The target is a transcriptional regulator from Gammaproteobacteria, possibly a single domain of it.

Target sequence: MELNPAFAEALRELRIRKGKTQDQFASVMSREYVSMLEHGKKSPTLEKVDGLASVLGVHAVSLMVSCYMKKEGIESLSEMFALVERDLTSAR

Starting nanobody sequence: QVQLQESGGGLVQAGGSLRLSCAASERRFVGGLTGWFRQGPGKEREFAAAITRRRGRTYYADSVKGRFTISRDNDKNTVYLQMNSLKPDDTAVYYCAAAFFFFASEVHREGAYHYWGQGTQVTVSS

Here is the predicted structure of the unmutated complex.
């Protein structure tokens, strides 16, 4: 899956899980921009990722973990965190 | 909001079969993990089976292995539990449950699931 569609799915799923509408992100960006993100039409800056995560009540890394799990076809958190541990520890 | 609805329960004689369905209403996707739990009379709710949405990996409780088959139809956003060779001990309320994220080692635990259906009764007569 391409990165923009993967981010779109990750954002939409978390937004729905948290019971948020696209309008409820107005403090950080327009409803239209959120809609474009959720249709895979935009690639957010790191600042925009932080803003979205703040409104969702999650850590920005959590949003990006969901995004990359979808992009890479990683199915479980166990698999994702094993990859992160390997990459960050290098001694393994 | 994810809502799950079970169907297909009923009364069946021992040795018979039933097929349960779990559909997510109003949402495009059931989460990454869908499971079935069951609660028999006077018993605690227990794990029966689970399936992952993306790869279709299946998990079964020992008590149902070889008799129950879990499957999915992602286009219909529906998960099925085919129950064969039913026994009176299979009598229970069967609950569908879902999670968007999961650890593979936790798929048998109720705490891994964030959304629950209301349950469907399965009664197996002797």
């Amino acid at each position: 899956m391409e990165l923009n569609p993967a981010f779109a799915e990750a954002l939409r799923e978390l937004r729905i899980r948290k019971g948020k509408t696209q309008d409820q992100f107005a403090s950080v960006m327009s409803r239209e921009y959120v809609s474009m993100l959720e249709h895979g039409k935009k690639s957010p800056t790191l600042e925009k990722v932080d803003g979205l995560a703040s409104v969702l009540g999650v850590h920005a890394v959590s949003l990006m973990v969901s995004c990359y799990m979808k992009k890479e076809g990683i199915e479980s958190l166990s698999e994702m965190f094993a990859l992160v541990e390997r990459d960050l520890t290098s001694a393994r | 909001q994810v809502q799950l609805q079970e169907s297909g329960g009923g009364l069946v004689q021992a040795g018979g079969s039933l097929r349960l369905s779990c559909a997510a209403s109003e949402r495009r996707f059931v989460g990454g993990l869908t499971g079935w739990f069951r609660q028999g009379p006077g018993k605690e709710r227990e794990f029966a089976a689970a399936i992952t949405r993306r790869r279709g990996r299946t998990y079964y409780a020992d008590s149902v292995k070889g008799r129950f088959t879990i499957s999915r139809d992602n286009d219909k956003n529906t998960v099925y539990l085919q129950m064969n060779s039913l026994k009176p001990d299979d009598t229970a309320v069967y609950y569908c449950a879902a999670a968007f994220f999961f650890f593979a080692s936790e798929v048998h635990r109720e705490g891994a699931y964030h959304y629950w259906g209301q349950g469907t009764q399965v009664t197996v007569s002797s």

All structures and outcomes here are computed predictions, and none has been tested by experiment.

Following F103K in the binder's CDR3 (numbered sequentially along each chain), the target is predicted to be bound less well than by the starting sequence. F103 lies against the target's L77, S78 and F81, a largely hydrophobic patch. The mutant cannot be placed reliably, but trading an aromatic ring for a charged side chain probably suits that patch poorly. The starting design remains the parent sequence.

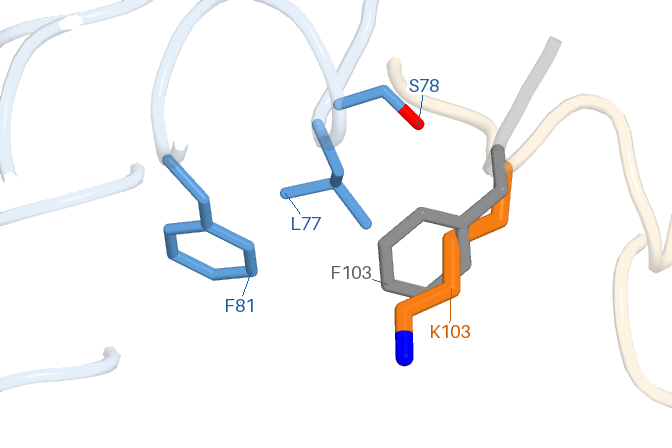
F103K beside the target's L77, S78 and F81, with the old side chain in gray, the new one in orange and target residues in blue. These views use one predicted model apiece and draw its polar contacts as dashes; the text follows the consensus of the predictions, so the two can differ.

As long as T52D+F103Y is included, the binder is expected to fall far short of the parent sequence. T52, in CDR2, touches and hydrogen-bonds to the target's E75, so aspartate would set one acid beside another. Tyrosine at 103 would bring a hydroxyl to the hydrophobic patch. The modelled complex is uncertain, and either substitution could be responsible.

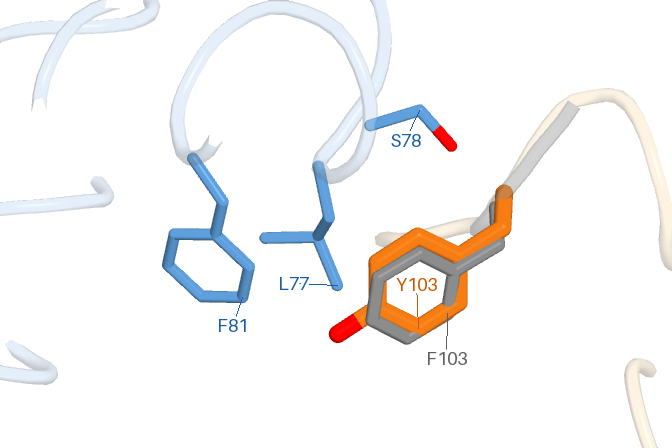
F103Y near the target's L77, S78 and F81, with the mutant overlaid on the parent's pose.

Should the binder carry F102Y+Y115W, both in CDR3, its predicted affinity falls. F102 rests on the target's E75 and S76 and forms a backbone-to-backbone hydrogen bond with L77, while Y115 only grazes the target's R17. Both substitutions enlarge an aromatic side chain. F102's more central role makes it the likelier source of trouble, but no dependable pose supports that guess.

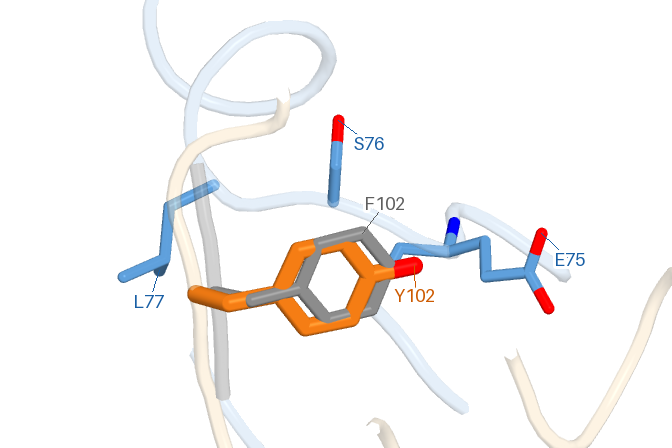
F102Y with the target's E75, S76 and L77.

With F101Y+H114D, the binder's modelled hold on the target tightens. In CDR3, F101 lies against the target's S66 and L77. Tyrosine keeps these contacts, reaches L14 and hydrogen-bonds to E13 and S66, so its hydroxyl appears to find polar partners while its ring still covers hydrophobic surface. H114 merely brushes the target's R17, whereas D114 forms a salt bridge with it. Either may contribute, and the pair enters the parent sequence.

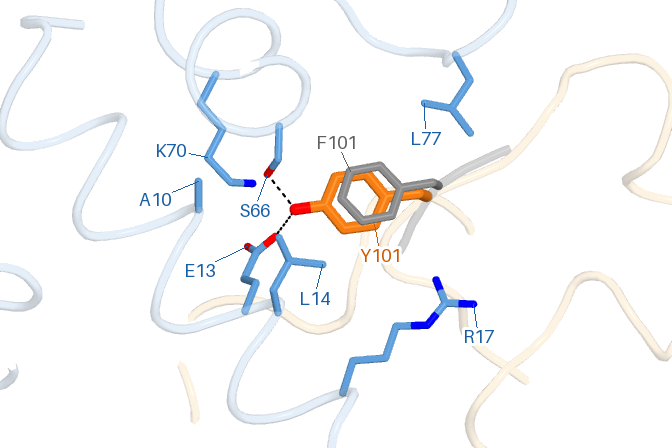
F101Y among the target's A10, E13, L14, R17, S66, K70 and L77.

Following E110A, the target is expected to be bound about as well as by the parent sequence. Neither glutamate nor alanine at this CDR3 position makes lasting contact with the target, which probably explains why removing the charge matters so little. The parent keeps E110.

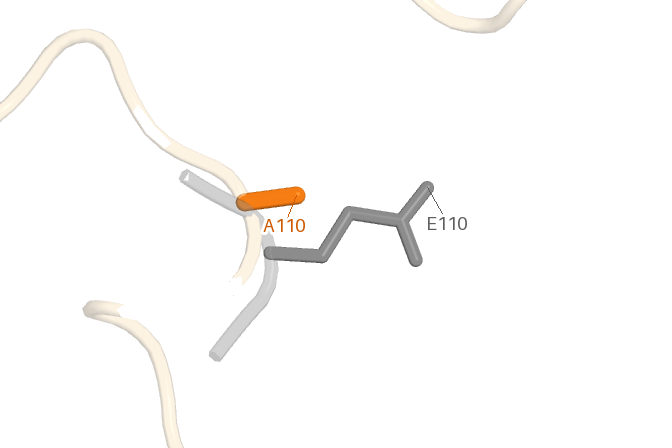
E110A, with no target residue near enough to be drawn.

As long as Y101R is included, the binder is predicted to perform far below the parent sequence, and its placement becomes unreliable. Arginine might seem a good partner for the target's E13, but Y101 also bonds to S66 and fits against L14 and L77. A flexible, charged chain is probably a poor replacement for a ring on this partly hydrophobic surface. Y101 stays.

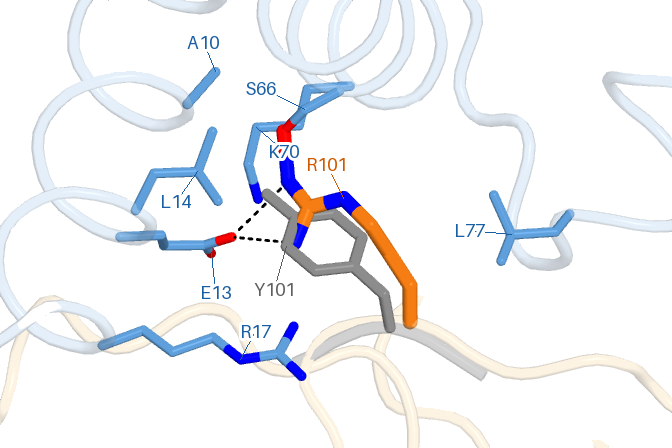
Y101R among the target's A10, E13, L14, R17, S66, K70 and L77.

Should the binder carry G32R, its computed affinity rises. G32, in CDR1, has no persistent contact with the target, and the arginine ends up near the target's K70, a like charge that cannot account for the gain. The pose shifts, however: the binder's R54 gains a hydrogen bond to the backbone of the target's G73, and Y101 now meets the target's M69. The benefit may come from this reseating. R32 joins the parent sequence.

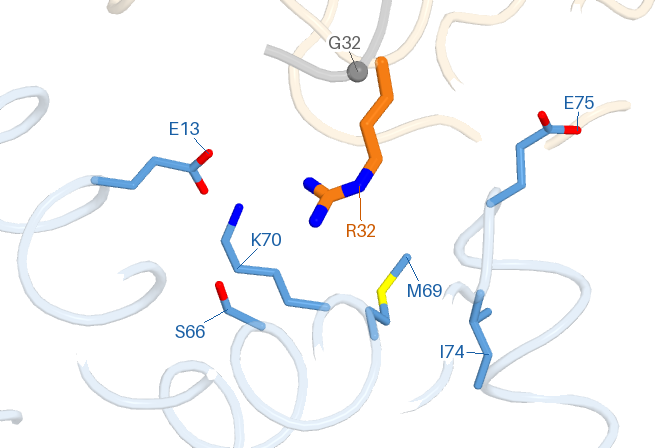
G32R with the target's E13, S66, M69, K70, I74 and E75.

With R55M+F100A, the predicted hold on the target is essentially unchanged. In CDR2, methionine loses R55's salt bridge to the target's E79 but still touches E75 and bonds to it through the binder's backbone. In CDR3, F100 lies across the target's E13 and R17, while alanine only skims R17. The binder's R32 gains contact with E75, which may offset these losses. Neither substitution is kept.

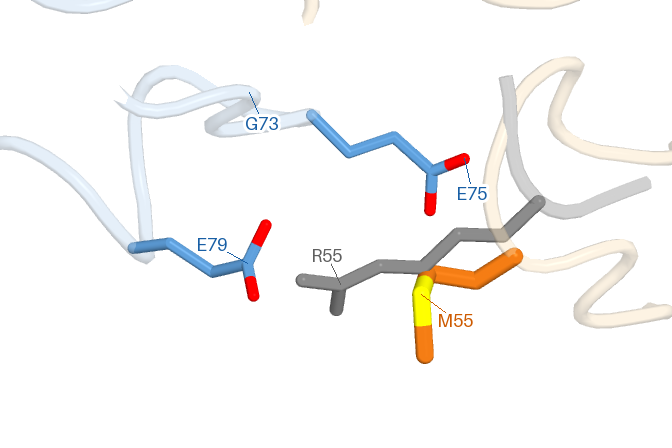
R55M beside the target's G73, E75 and E79.

Following F100T, the target is predicted to be bound far less well than by the parent sequence, and no trustworthy pose emerges. Losing the ring's contact with the target's E13 and R17 is an incomplete explanation, since alanine is tolerated here alongside R55M. Threonine's branched, polar side chain may instead disturb the loop next to Y101. F100 is retained.

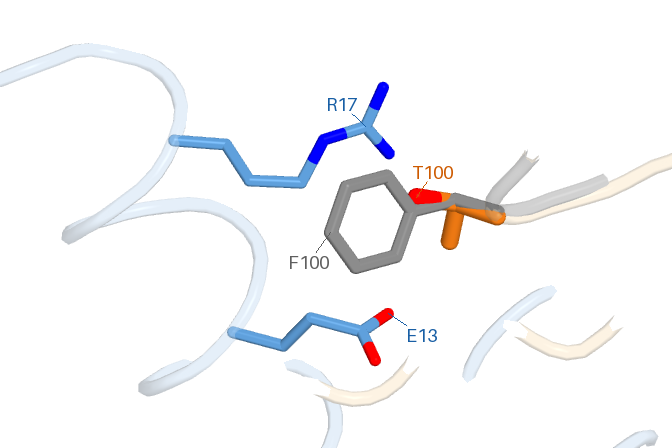
F100T near the target's E13 and R17, with the mutant overlaid on the parent's pose.

As long as R53W+R109L is included, the binder is expected to outbind the parent sequence. Neither position 53 in CDR2 nor 109 in CDR3 consistently touches the target, before or after, so the contacts do not explain the gain. Removing positive charge or altering the loops' shapes could matter indirectly. Both substitutions are carried forward.

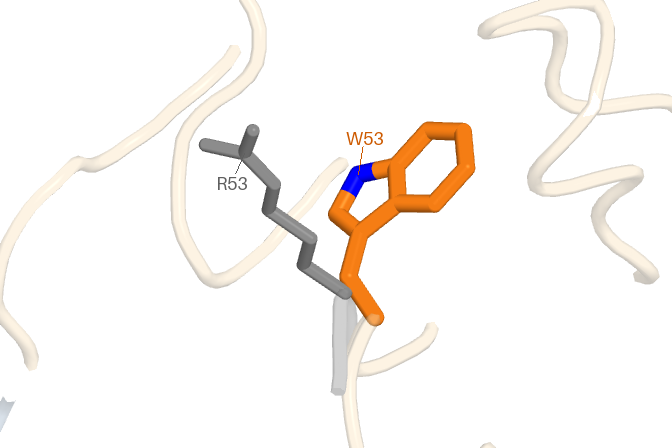
R53W, with no target residue within drawing range.

Should the binder carry G56F+Y101F, its predicted affinity falls sharply. Phenylalanine at 101 lacks the hydroxyl that bonds to the target's E13 and S66. At 56, in CDR2, a bulky ring replaces a glycine that just reaches the target's E75 and may give the loop needed flexibility. The pose is too uncertain to separate these possibilities, and the parent sequence stands.

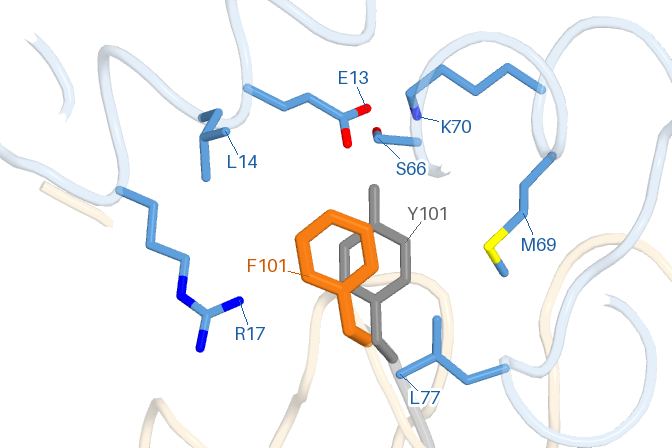
Y101F among the target's E13, L14, R17, S66, M69, K70 and L77.

With F102W, the modelled hold on the target loosens. Tryptophan keeps phenylalanine's contacts with the target's E75 and S76, as well as the backbone hydrogen bond to L77, so no lost interaction explains the decline. The larger ring may simply fit less comfortably, which would agree with the earlier mutant containing F102Y. The parent keeps F102.

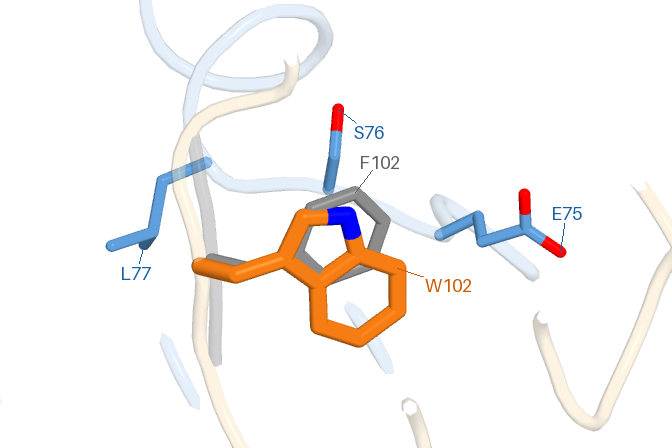
F102W against the target's E75, S76 and L77.

Following the reversion R32G, the target is predicted to be bound less well than by the parent sequence. In the current parent, R32 leans on the target's M69, and glycine gives up that contact. Relief from the nearby charge of the target's K70 and a new contact between the binder's R54 and the target's E75 apparently do not compensate. Now favored in both directions, R32 stays.

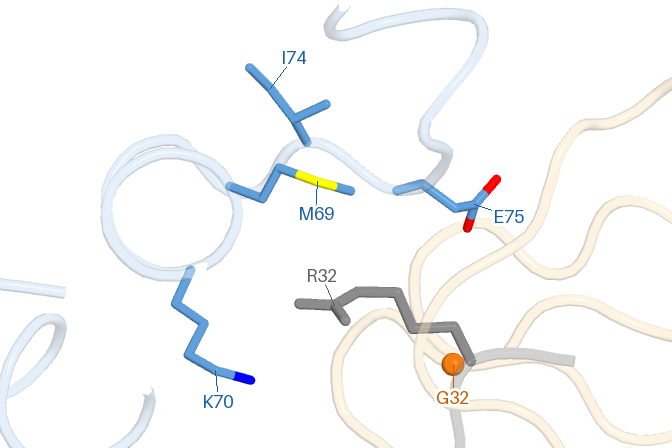
R32G near the target's M69, K70, I74 and E75.

As long as R55M+Y101W is included, the binder is expected to trail the parent sequence badly, with no reliable placement on the target. R55M removes the charge that pairs with the target's E79, but it is tolerated in an earlier mutant, so suspicion falls mainly on Y101W. Tryptophan is bulkier than tyrosine and probably cannot reproduce its hydrogen bonds to the target's E13 and S66.

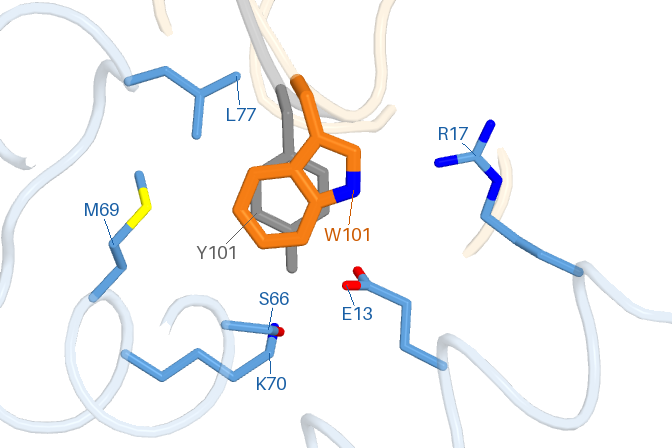
Y101W among the target's E13, R17, S66, M69, K70 and L77.

Should the binder carry R54G+F102R, its computed affinity drops steeply. R54, in CDR2, rests on the target's G73 and hydrogen-bonds to its backbone, and glycine has no side chain to do the same. Arginine at 102 could in principle pair with the target's E75, but it gives up the ring that lies over E75 and S76. No credible pose results, and the loss cannot be assigned to either substitution.

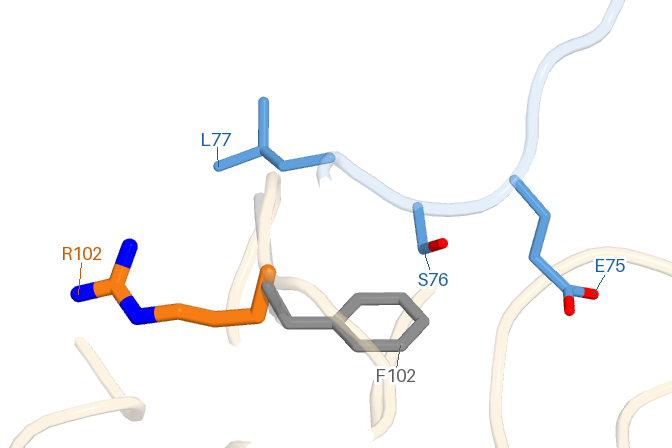
F102R near the target's E75, S76 and L77, with the mutant overlaid on the parent's pose.

With Y101L+A104L, the predicted hold on the target loosens greatly. L101 still touches the target's M69 and L77 but loses the hydrogen bonds to E13 and S66. L104, also in CDR3, keeps alanine's backbone bond to the target's S78 and adds contact with S76. The binder's R54 and R57 gain interactions with the target's E75, yet these do not rescue the mutant. Losing tyrosine's polar anchoring is a plausible cause, although A104L may share the blame.

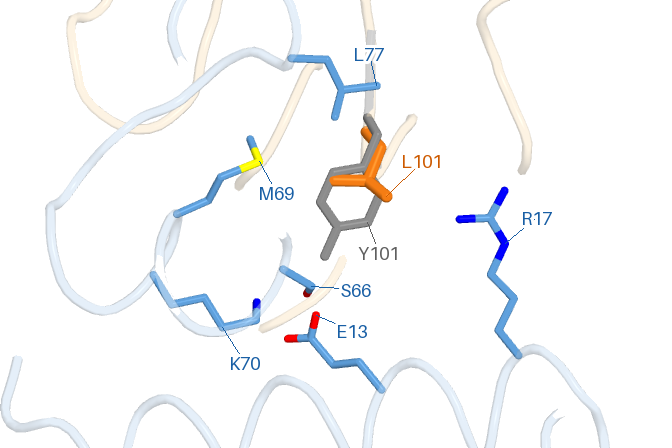
Y101L among the target's E13, R17, S66, M69, K70 and L77.

Following A104D+A112I, the target is predicted to be bound better than by the parent sequence. D104 keeps the backbone bond to the target's S78, settles against that residue and adds a hydrogen bond to S76, as suits a small carboxylate beside serines. Position 112, in CDR3, stays clear of the target as either residue. The binder's R54 also gains a backbone bond to the target's E75, and R57 forms a salt bridge with it. D104 offers the more direct explanation but is not tested alone, and both substitutions enter the parent sequence.

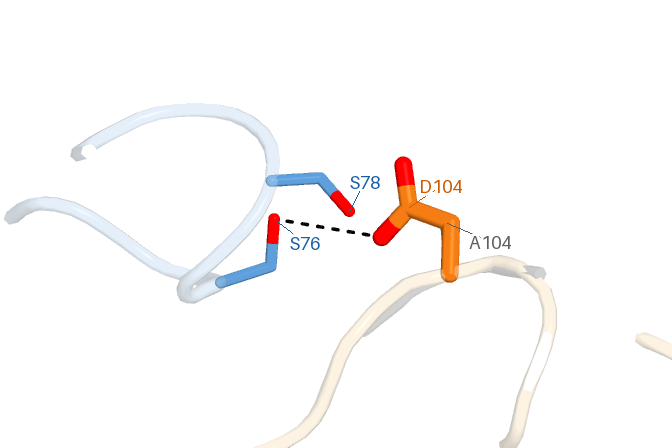
A104D beside the target's S76 and S78.

As long as R55Y+D114Q is included, the binder is expected to track the parent sequence closely. Y55 preserves the contact and backbone bond with the target's E75 but loses the salt bridge to E79. Q114 touches the target's R17 without pairing charges, and the binder's F100 slips off the target's E13. Neither salt bridge seems essential in this background. The parent is unchanged.

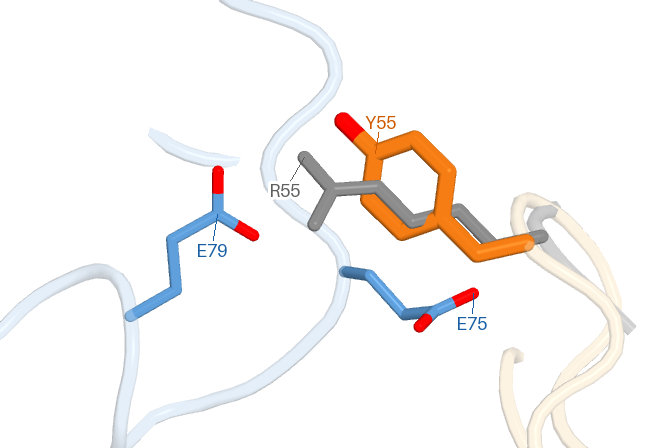
R55Y beside the target's E75 and E79.

The best design overall carries G32R+R53W+F101Y+A104D+R109L+A112I+H114D. It is predicted to bind far better than the starting nanobody, and its interface is modelled with confidence.

Final sequence: QVQLQESGGGLVQAGGSLRLSCAASERRFVGRLTGWFRQGPGKEREFAAAITWRRGRTYYADSVKGRFTISRDNDKNTVYLQMNSLKPDDTAVYYCAAAFYFFDSEVHLEGIYDYWGQGTQVTVSS

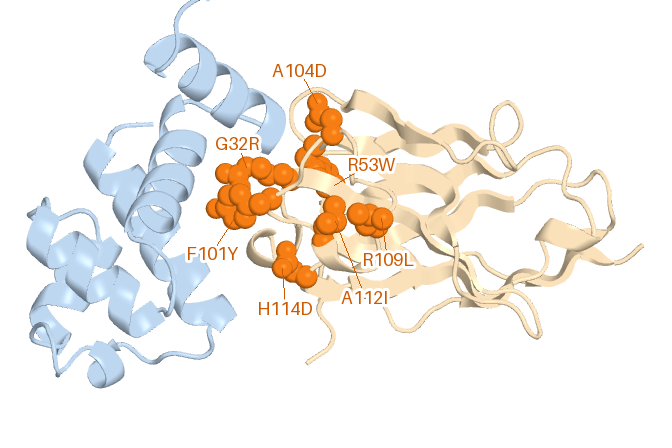
The whole final complex, with the target in pale blue, the binder in pale orange and the side chains that differ from the start as orange spheres.

On this target, the predictions favor a CDR3 built around aromatic residues at 101 to 103. Position 101 prefers tyrosine, with its ring against the target's M69 and L77 and its hydroxyl available to E13 and S66. Every mutant that replaces it fares far worse, although only arginine is tested alone. Phenylalanine suits 102, over the target's E75 and S76 and with its backbone bonded to L77, and also 103, against L77 and F81. Aspartate at 104 appears to complement the target's S76 and S78.

The predictions also favor surrounding the target's loop from G73 to E75 with hydrogen-bond donors and positive charge, supplied by the binder's R32, T52, R54 and R57. R32 has the most direct support, despite its closeness to the target's K70. Positions 55 and 114 seem more forgiving, since their salt bridges can be lost at little predicted cost. W53, L109 and I112 arrive in favorable pairs but have no established role at the interface.

The substitutions to avoid are positive charges at 101 to 103, larger rings at those positions and threonine at 100. An acid at 52, loss of R54 and bulk at 56 also deserve caution, though each appears only alongside another suspect substitution.